The target was an anti-sigma-factor antagonist from Magnetococcales: MIDFSVNDSGDTGTLVLSGGVTIQHAVQLKETLLEGISVAKRLVVNLSDLEKADLTAVQLLCAAHRSLNDKGKSLDIEGNIADAWHSAVKDSGYTGCINTNDRSGLWTGEGN

The starting binder was a nanobody of 124 residues: QVKLEESGGGLVQAGGSLRLSCAASERSSSFLRMAWFRQAPGAEREFVAVIQWVLGKPYYADSVKGRFTISRDNAKVTVYLQMNNLKREDTAVYFCAVNRRISDLSYEGPIYYWGQGTQVTVSS

Predicted structure:
Amino acid sequence: MIDFSVNDSGDTGTLVLSGGVTIQHAVQLKETLLEGISVAKRLVVNLSDLEKADLTAVQLLCAAHRSLNDKGKSLDIEGNIADAWHSAVKDSGYTGCINTNDRSGLWTGEGN
Amino acid sequence: QVKLEESGGGLVQAGGSLRLSCAASERSSSFLRMAWFRQAPGAEREFVAVIQWVLGKPYYADSVKGRFTISRDNAKVTVYLQMNNLKREDTAVYFCAVNRRISDLSYEGPIYYWGQGTQVTVSS
Repeated sequence: MIDFSVNDSGDTGTLVLSGGVTIQHAVQLKETLLEGISVAKRLVVNLSDLEKADLTAVQLLCAAHRSLNDKGKSLDIEGNIADAWHSAVKDSGYTGCINTNDRSGLWTGEGN
Repeated sequence: QVKLEESGGGLVQAGGSLRLSCAASERSSSFLRMAWFRQAPGAEREFVAVIQWVLGKPYYADSVKGRFTISRDNAKVTVYLQMNNLKREDTAVYFCAVNRRISDLSYEGPIYYWGQGTQVTVSS
């Protein structure tokens, strides 16, 4: 499930990824991220209820993270990062975001 | 607080055209969907059209496909509804609406803020 909302001031968008977020959700996730990057100055991501993810989710979120940083905007994590996310990063071997500013271990595949 | 101002309603003969406008008074970049709904006397409010604000992708109710066109002007924070080949059943109060939330795939998502409405009357 992909849920996105913008607060009343319009500067913070909250993205909640829950259940399965995989290649089957690629178009929805991509369009949602494009809208979020365009409207918000800060993107807050919640992965605590994520049950399944794959390389698609990792790549799209990484692209969003890089795009926000290039615009002087931020991506932050709210709550715990589900094991499903760490497994997706690790199982895919994805390294595209390792050298980005990572305050939570989001891009290394290591749990905290 | 969002304020929506609809305009462009009026009386028109069947087969005619009208263009509705809805201007938002708040930051347009915080909206994700802008839509038109309508309500005929004694009926429930019904969906007409919606546009994804950022991506510009429109979606229409079956009853208006091919006759109505939704569009937007980001700079003016305004959404439009071009209504062609109007029919008597199109007579209603037309409401502009906006929201700031997407859940799953939804062209009609939850609507947070409503305009006051503008009357469209189609005469024979």

The site combined a target strand, I2 to V6, with the loop after it and a neighboring helical face running from V27 to V39. It offered both hydrophobic side chains and acidic ones, including D3, D8, E31 and E35. The nanobody's CDR3 loop paired with the strand through backbone hydrogen bonds, CDR2 lay against the helix, and CDR1 reached both.

Numbering is sequential along each chain and follows no antibody scheme. All structures and changes in binding described here were computed, not measured. Each mutant was made from, and compared with, the best design so far, called the incumbent.

The first mutant combined R100Y, R101V and D104Y in CDR3, and it ranked lower than the start. R100 and R101 had formed salt bridges with target D8 and D3, respectively, while D104 had paired its backbone with target I2. The mutant could not be placed reliably on the target. Removing positive charges from beside an acidic strand was a plausible cause, though no single substitution could be blamed.

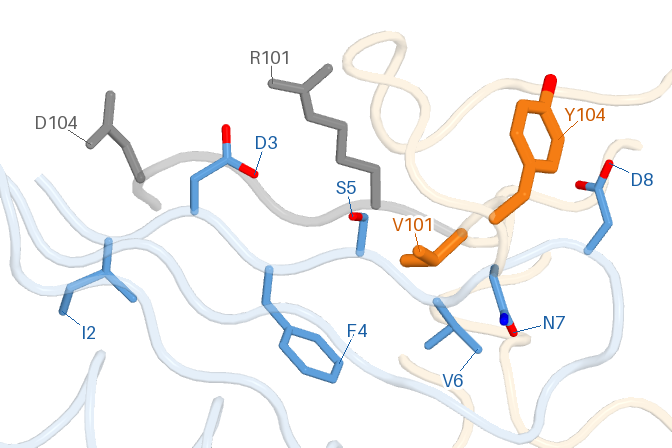
D104Y and R101V overlaid on the earlier pose along target I2 to D8, with old side chains gray, new ones orange and target residues blue. Only one of the repeated predictions is pictured each time, with dashes for its possible hydrogen bonds; the description keeps to bonds found in a majority of the models.

Next came R27F, Q52F and R101Y, one in each CDR, which together were predicted to impair binding. Binder R27 had made no lasting contact, and Q52 had only grazed target E31 and E35. The binding geometry was uncertain, but suspicion fell on R101Y, since tyrosine cannot replace a salt bridge to target D3.

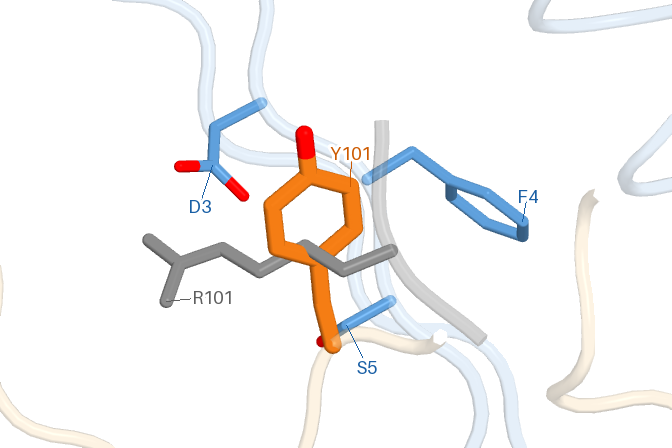
R101Y overlaid on the earlier pose beside target D3, F4 and S5.

L32V, alone in CDR1, was inferior by the score. The leucine had rested against target F4 and V6, a hydrophobic patch on the strand. Valine is a carbon shorter and may have fallen short of that patch, although no dependable structure emerged to show it.

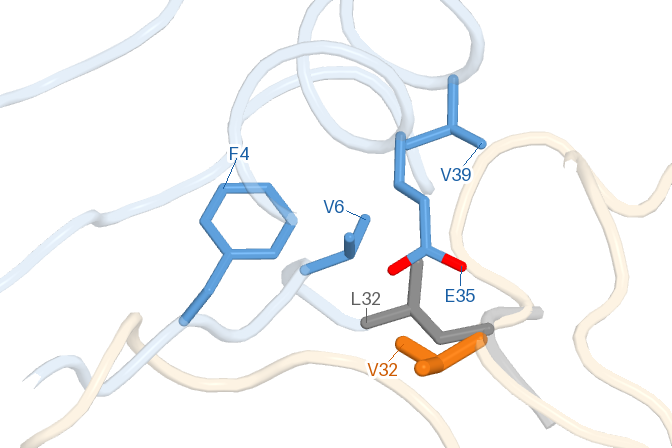
L32V on the earlier pose, near target F4, V6, E35 and V39.

The combination of S29T, R33S and D104A was predicted to diminish binding. In CDR1, S29 had scarcely met target V39, whereas R33 had formed a salt bridge with target E35 that serine could not supply. Alanine also trimmed the CDR3 side chain that had lain against target M1. The mutant's own contacts remained unresolved.

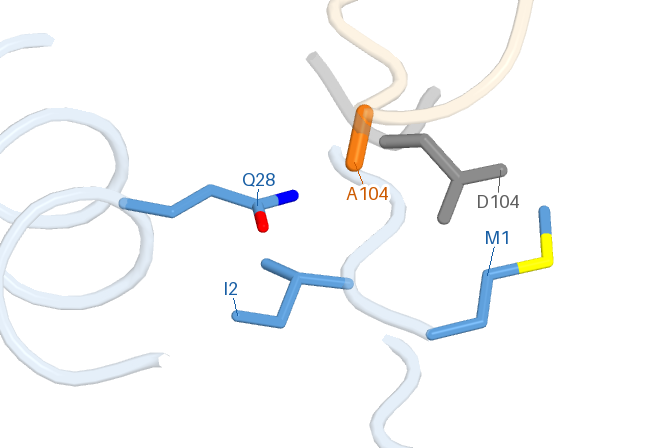
D104A with target M1, I2 and Q28.

In CDR2, L55R ranked lower. The leucine had leaned on target E31 and E35, so a positive charge might have seemed a natural fit, yet the mutant found no convincing placement. Glutamate has a nonpolar stem beneath its charged tip, and leucine may have suited those stems better.

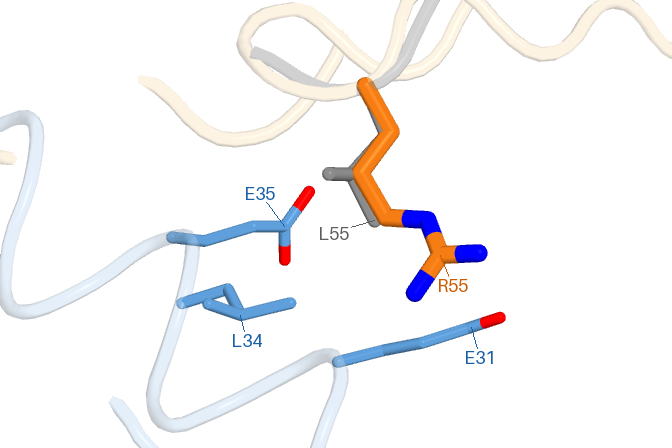
L55R on the earlier pose, facing target E31, L34 and E35.

At the same position, L55A was predicted to be damaging. Alanine stayed nonpolar but offered much less surface to target E31 and E35. Neither replacement gave a trustworthy complex, but together they suggested that this spot favored hydrophobic bulk.

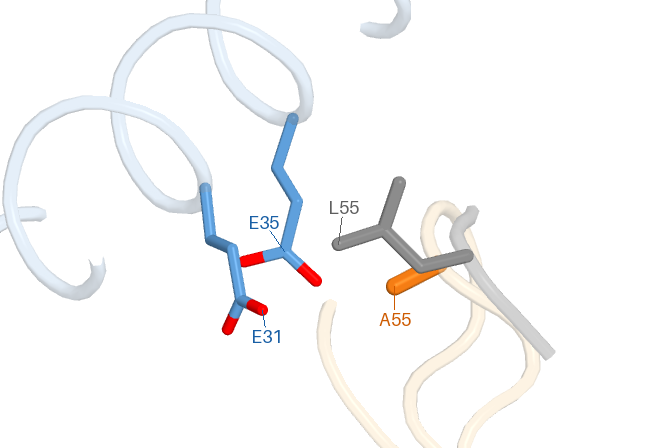
L55A on the earlier pose, facing target E31 and E35.

R100H in CDR3 proved inferior by the score. The arginine had paired its backbone with target V6 and engaged both the backbone and the carboxylate of target D8. Histidine is shorter and mostly uncharged, which probably made it a poorer partner for that aspartate, though its position could not be established.

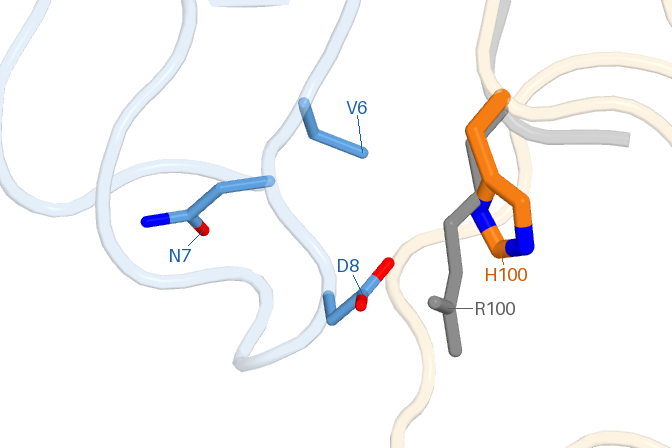
R100H beside target V6, N7 and D8.

A mutant carrying S30V, V54H and R100V ranked lower as well. Binder S30 had brushed target V6 and G10, and V54 had sat against E35 and S38 on the target helix. Valine at 100 could not form the salt bridge to target D8, but with three substitutions and no clear binding mode, the cause stayed open.

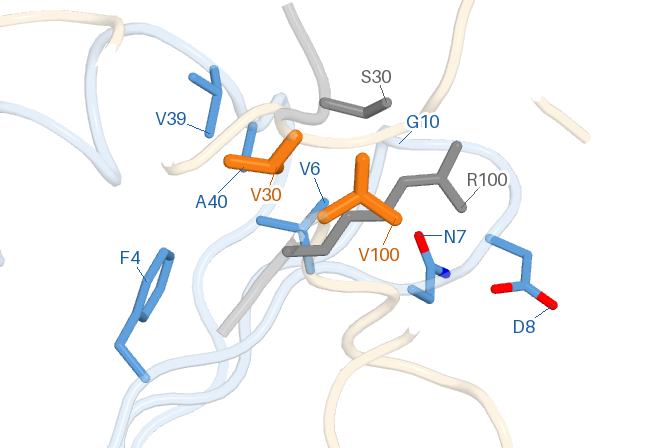
R100V and S30V on the earlier pose, with target residues including V6, D8, G10 and V39.

V54L, L55G and D104G were jointly predicted to impair binding. They reshaped the CDR2 pair lying on the target helix and removed the side chain next to target M1. No reliable arrangement was found. Losing L55 had already been costly alone, and the glycines may also have loosened their loops.

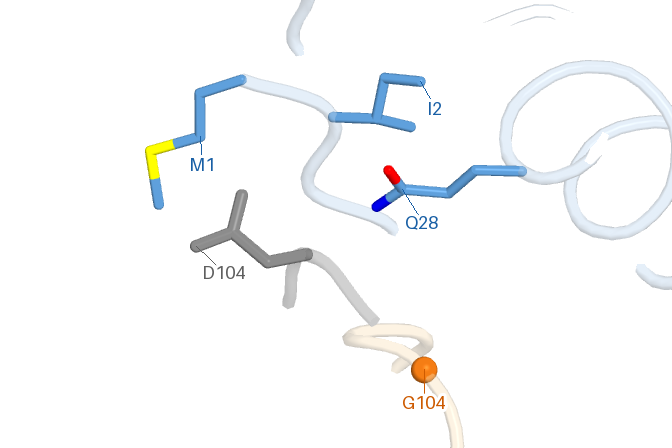
D104G on the earlier pose, near target M1, I2 and Q28.

I102V in CDR3 was predicted to improve binding, and this mutant became the incumbent. Isoleucine and valine made the same backbone pairing with target F4, so that contact did not explain the gain. Both are beta-branched and suit a strand, and the smaller one may simply have fitted more easily.

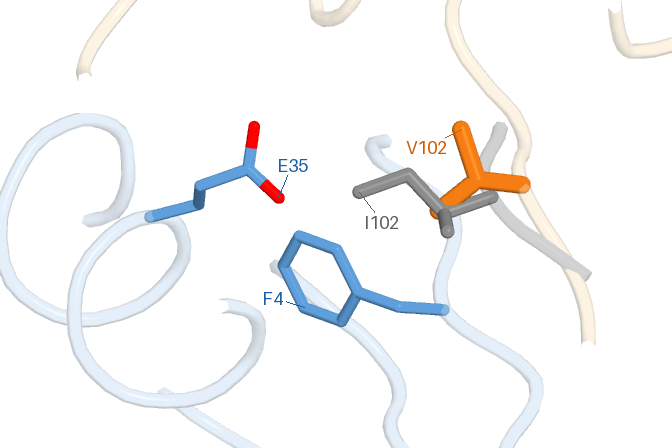
I102V with target F4 and E35.

With V102 carried forward, Q52E, R101K and D104E ranked far lower. In the incumbent, Q52 hydrogen-bonded to target E31, R101 still bridged to target D3, and D104 only skimmed target I2 and Q28. Two substitutions conserved charge, but Q52E set an acid beside the target's glutamates. Repulsion was a reasonable guess, with no firm structure to support it.

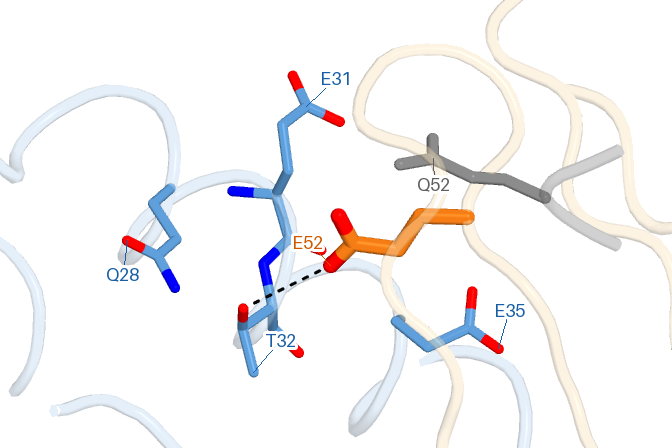
Q52E near target Q28, E31, T32 and E35.

R101A alone was predicted to diminish binding sharply. It removed the side chain that had formed a salt bridge with target D3 and lain across target S5, and the complex became ill defined. The result suggested that CDR3 needed side-chain support as well as backbone pairing.

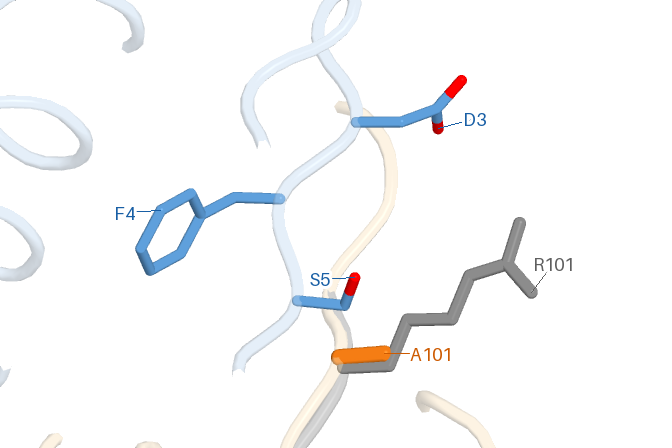
R101A beside target D3, F4 and S5.

The CDR1 substitution R33K was far inferior by the score. Lysine retained the charge that had paired with target E35, yet the nanobody no longer had a credible placement. Charge alone was apparently insufficient, perhaps because arginine reaches farther and can donate hydrogen bonds to both oxygens of a carboxylate.

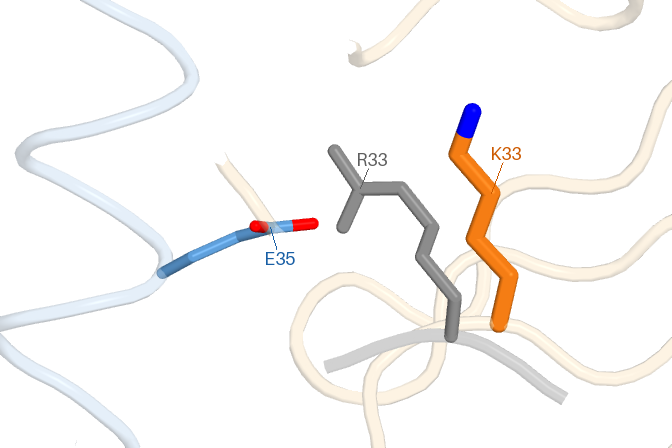
R33K opposite target E35.

Q52R, S103T and D104S together were predicted to boost binding, and all three were kept. Where glutamine had hydrogen-bonded to target E31, R52 lay against it and formed salt bridges with both E31 and E35. In CDR3, T103 turned glancing contacts into packing against target D3 and a backbone hydrogen bond to target Q28, while S104 stayed peripheral. Binder R100 lost its hydrogen bond to the backbone of target D8. Better charge matching at the helix may have outweighed that loss, but the credit belonged to the set.

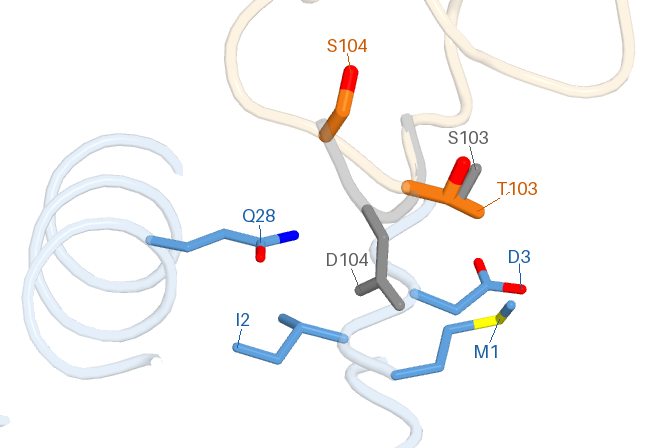
S103T and D104S with target M1, I2, D3 and Q28.

S30G in CDR1 ranked higher and joined the incumbent. Serine had lightly touched target V6, D8 and G10, and glycine was similarly marginal against V6, G10 and V39. These contacts offered no clear explanation, though glycine's backbone freedom may have helped the loop settle.

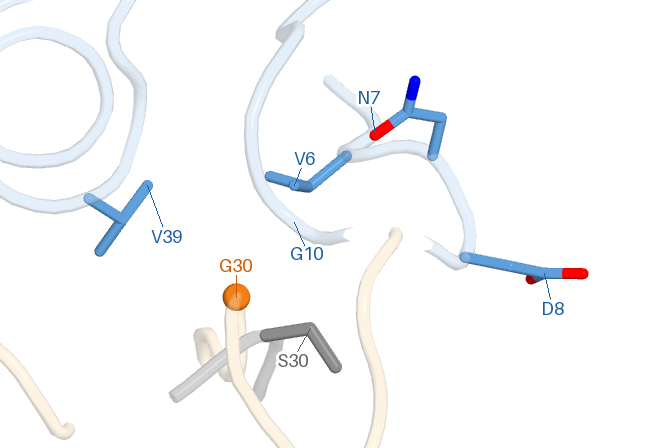
S30G near target V6, N7, D8, G10 and V39.

Farther along CDR3, L105R was predicted to be severely damaging. Leucine had nestled against target V27 and Q28, and the mutant had no well-defined position on the target. A long, charged side chain was probably a poor substitute on this partly nonpolar surface.

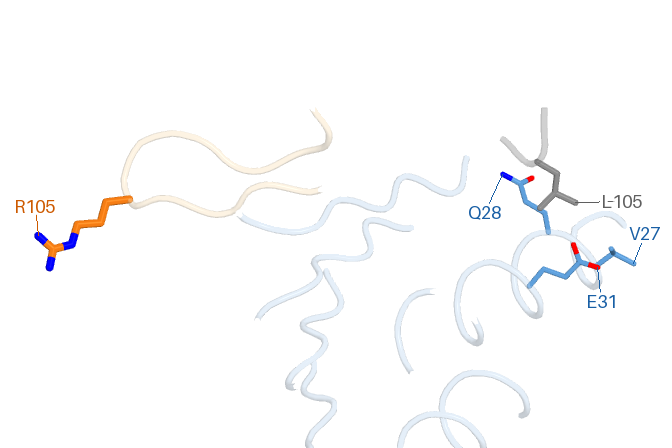
L105R on the earlier pose, near target V27, Q28 and E31.

R100K was predicted to be tolerated, ranking about level with the incumbent, which stayed in place. Lysine kept the backbone pairing and packing with target V6. It gave up the salt bridge to target D8 but hydrogen-bonded to the backbone of N7 and D8, while binder Y112 came to rest against D8. The gains and losses seemed to cancel.

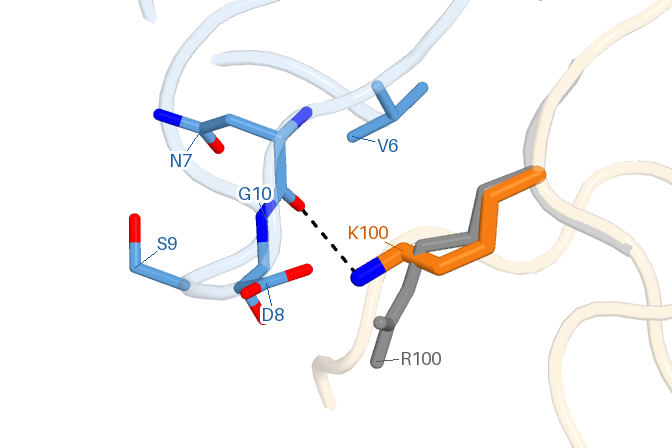
R100K along target V6 to G10.

R33V, R101H and P110L together ranked far lower. V33 lost touch with target E35, H101 replaced the salt bridge to target D3 with a hydrogen bond and packing, and binder position 110 made no stable contact either way. Elsewhere, R52 let go of target E31 and T103 lost its hydrogen bond to target Q28. New hydrogen bonds from S104 to the backbone of target I2 apparently could not offset these losses.

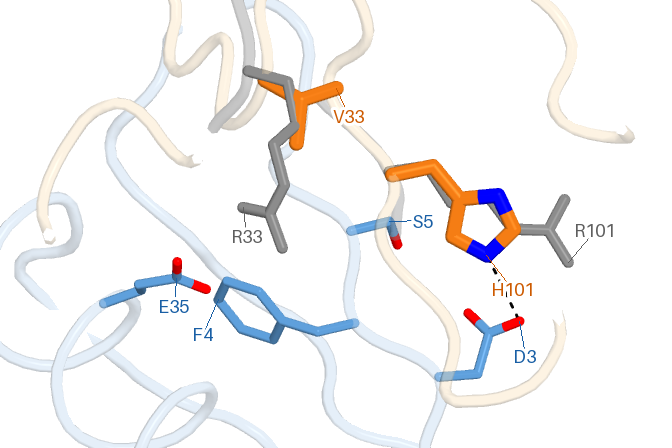
R101H and R33V with target D3, F4, S5 and E35.

The mutant with N99S, R101H and L105R, all in CDR3, was predicted to impair binding. Position 99 had no persistent contact before or after, and H101 again traded the salt bridge to target D3 for a hydrogen bond. R105 lay against target M1 instead of V27 and Q28. Binder S104 gained hydrogen bonds to target I2, but T103 no longer pressed on target D3. Arginine at 105 could thus be accommodated in this combination, though without doing the leucine's job.

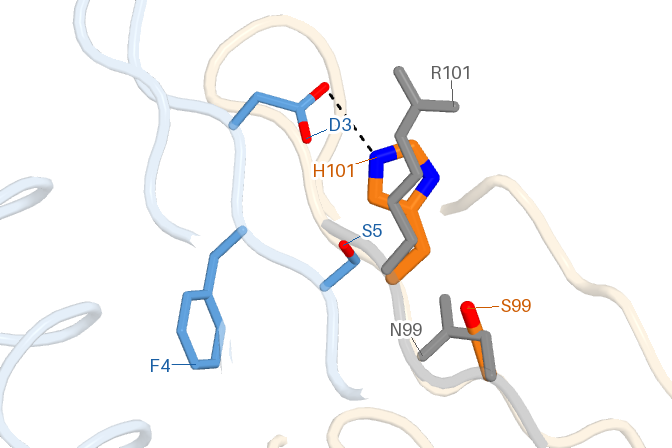
R101H and N99S beside target D3, F4 and S5.

The best design overall carried S30G, Q52R, I102V, S103T and D104S: QVKLEESGGGLVQAGGSLRLSCAASERSSGFLRMAWFRQAPGAEREFVAVIRWVLGKPYYADSVKGRFTISRDNAKVTVYLQMNNLKREDTAVYFCAVNRRVTSLSYEGPIYYWGQGTQVTVSS

It ranked far higher than the start, although confidence in its predicted interface was only moderate. That interface also included a hydrogen bond from binder S29 to the backbone of target S9 and a salt bridge from binder K57 to target E31.

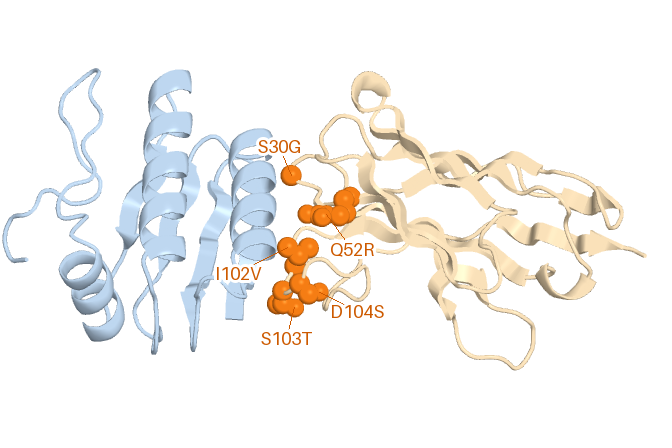
The final complex, with the target pale blue, the binder pale orange and side chains that differ from the start as orange spheres.

For this target, the predictions favored a CDR3 that paired with the strand at F4 and V6, supported by positive side chains facing the acids. That meant arginine at binder 101 for target D3, arginine rather than lysine at 33 for target E35, and either one at 100 near target D8. Arginine at 52, bridging target E31 and E35, was favored in company with T103 and S104.

The predictions also favored leucines at binder 32, 55 and 105, covering target F4 and V6, E31 and E35, and V27 and Q28, respectively. Smaller residues were preferred at 102 (valine) and 30 (glycine). The things to avoid were shortening L32 or L55, removing the positive charge at 33, 100 or 101, and probably placing an acid at 52. Even against so acidic a site, exchanging L55 or L105 for arginine was predicted to weaken binding.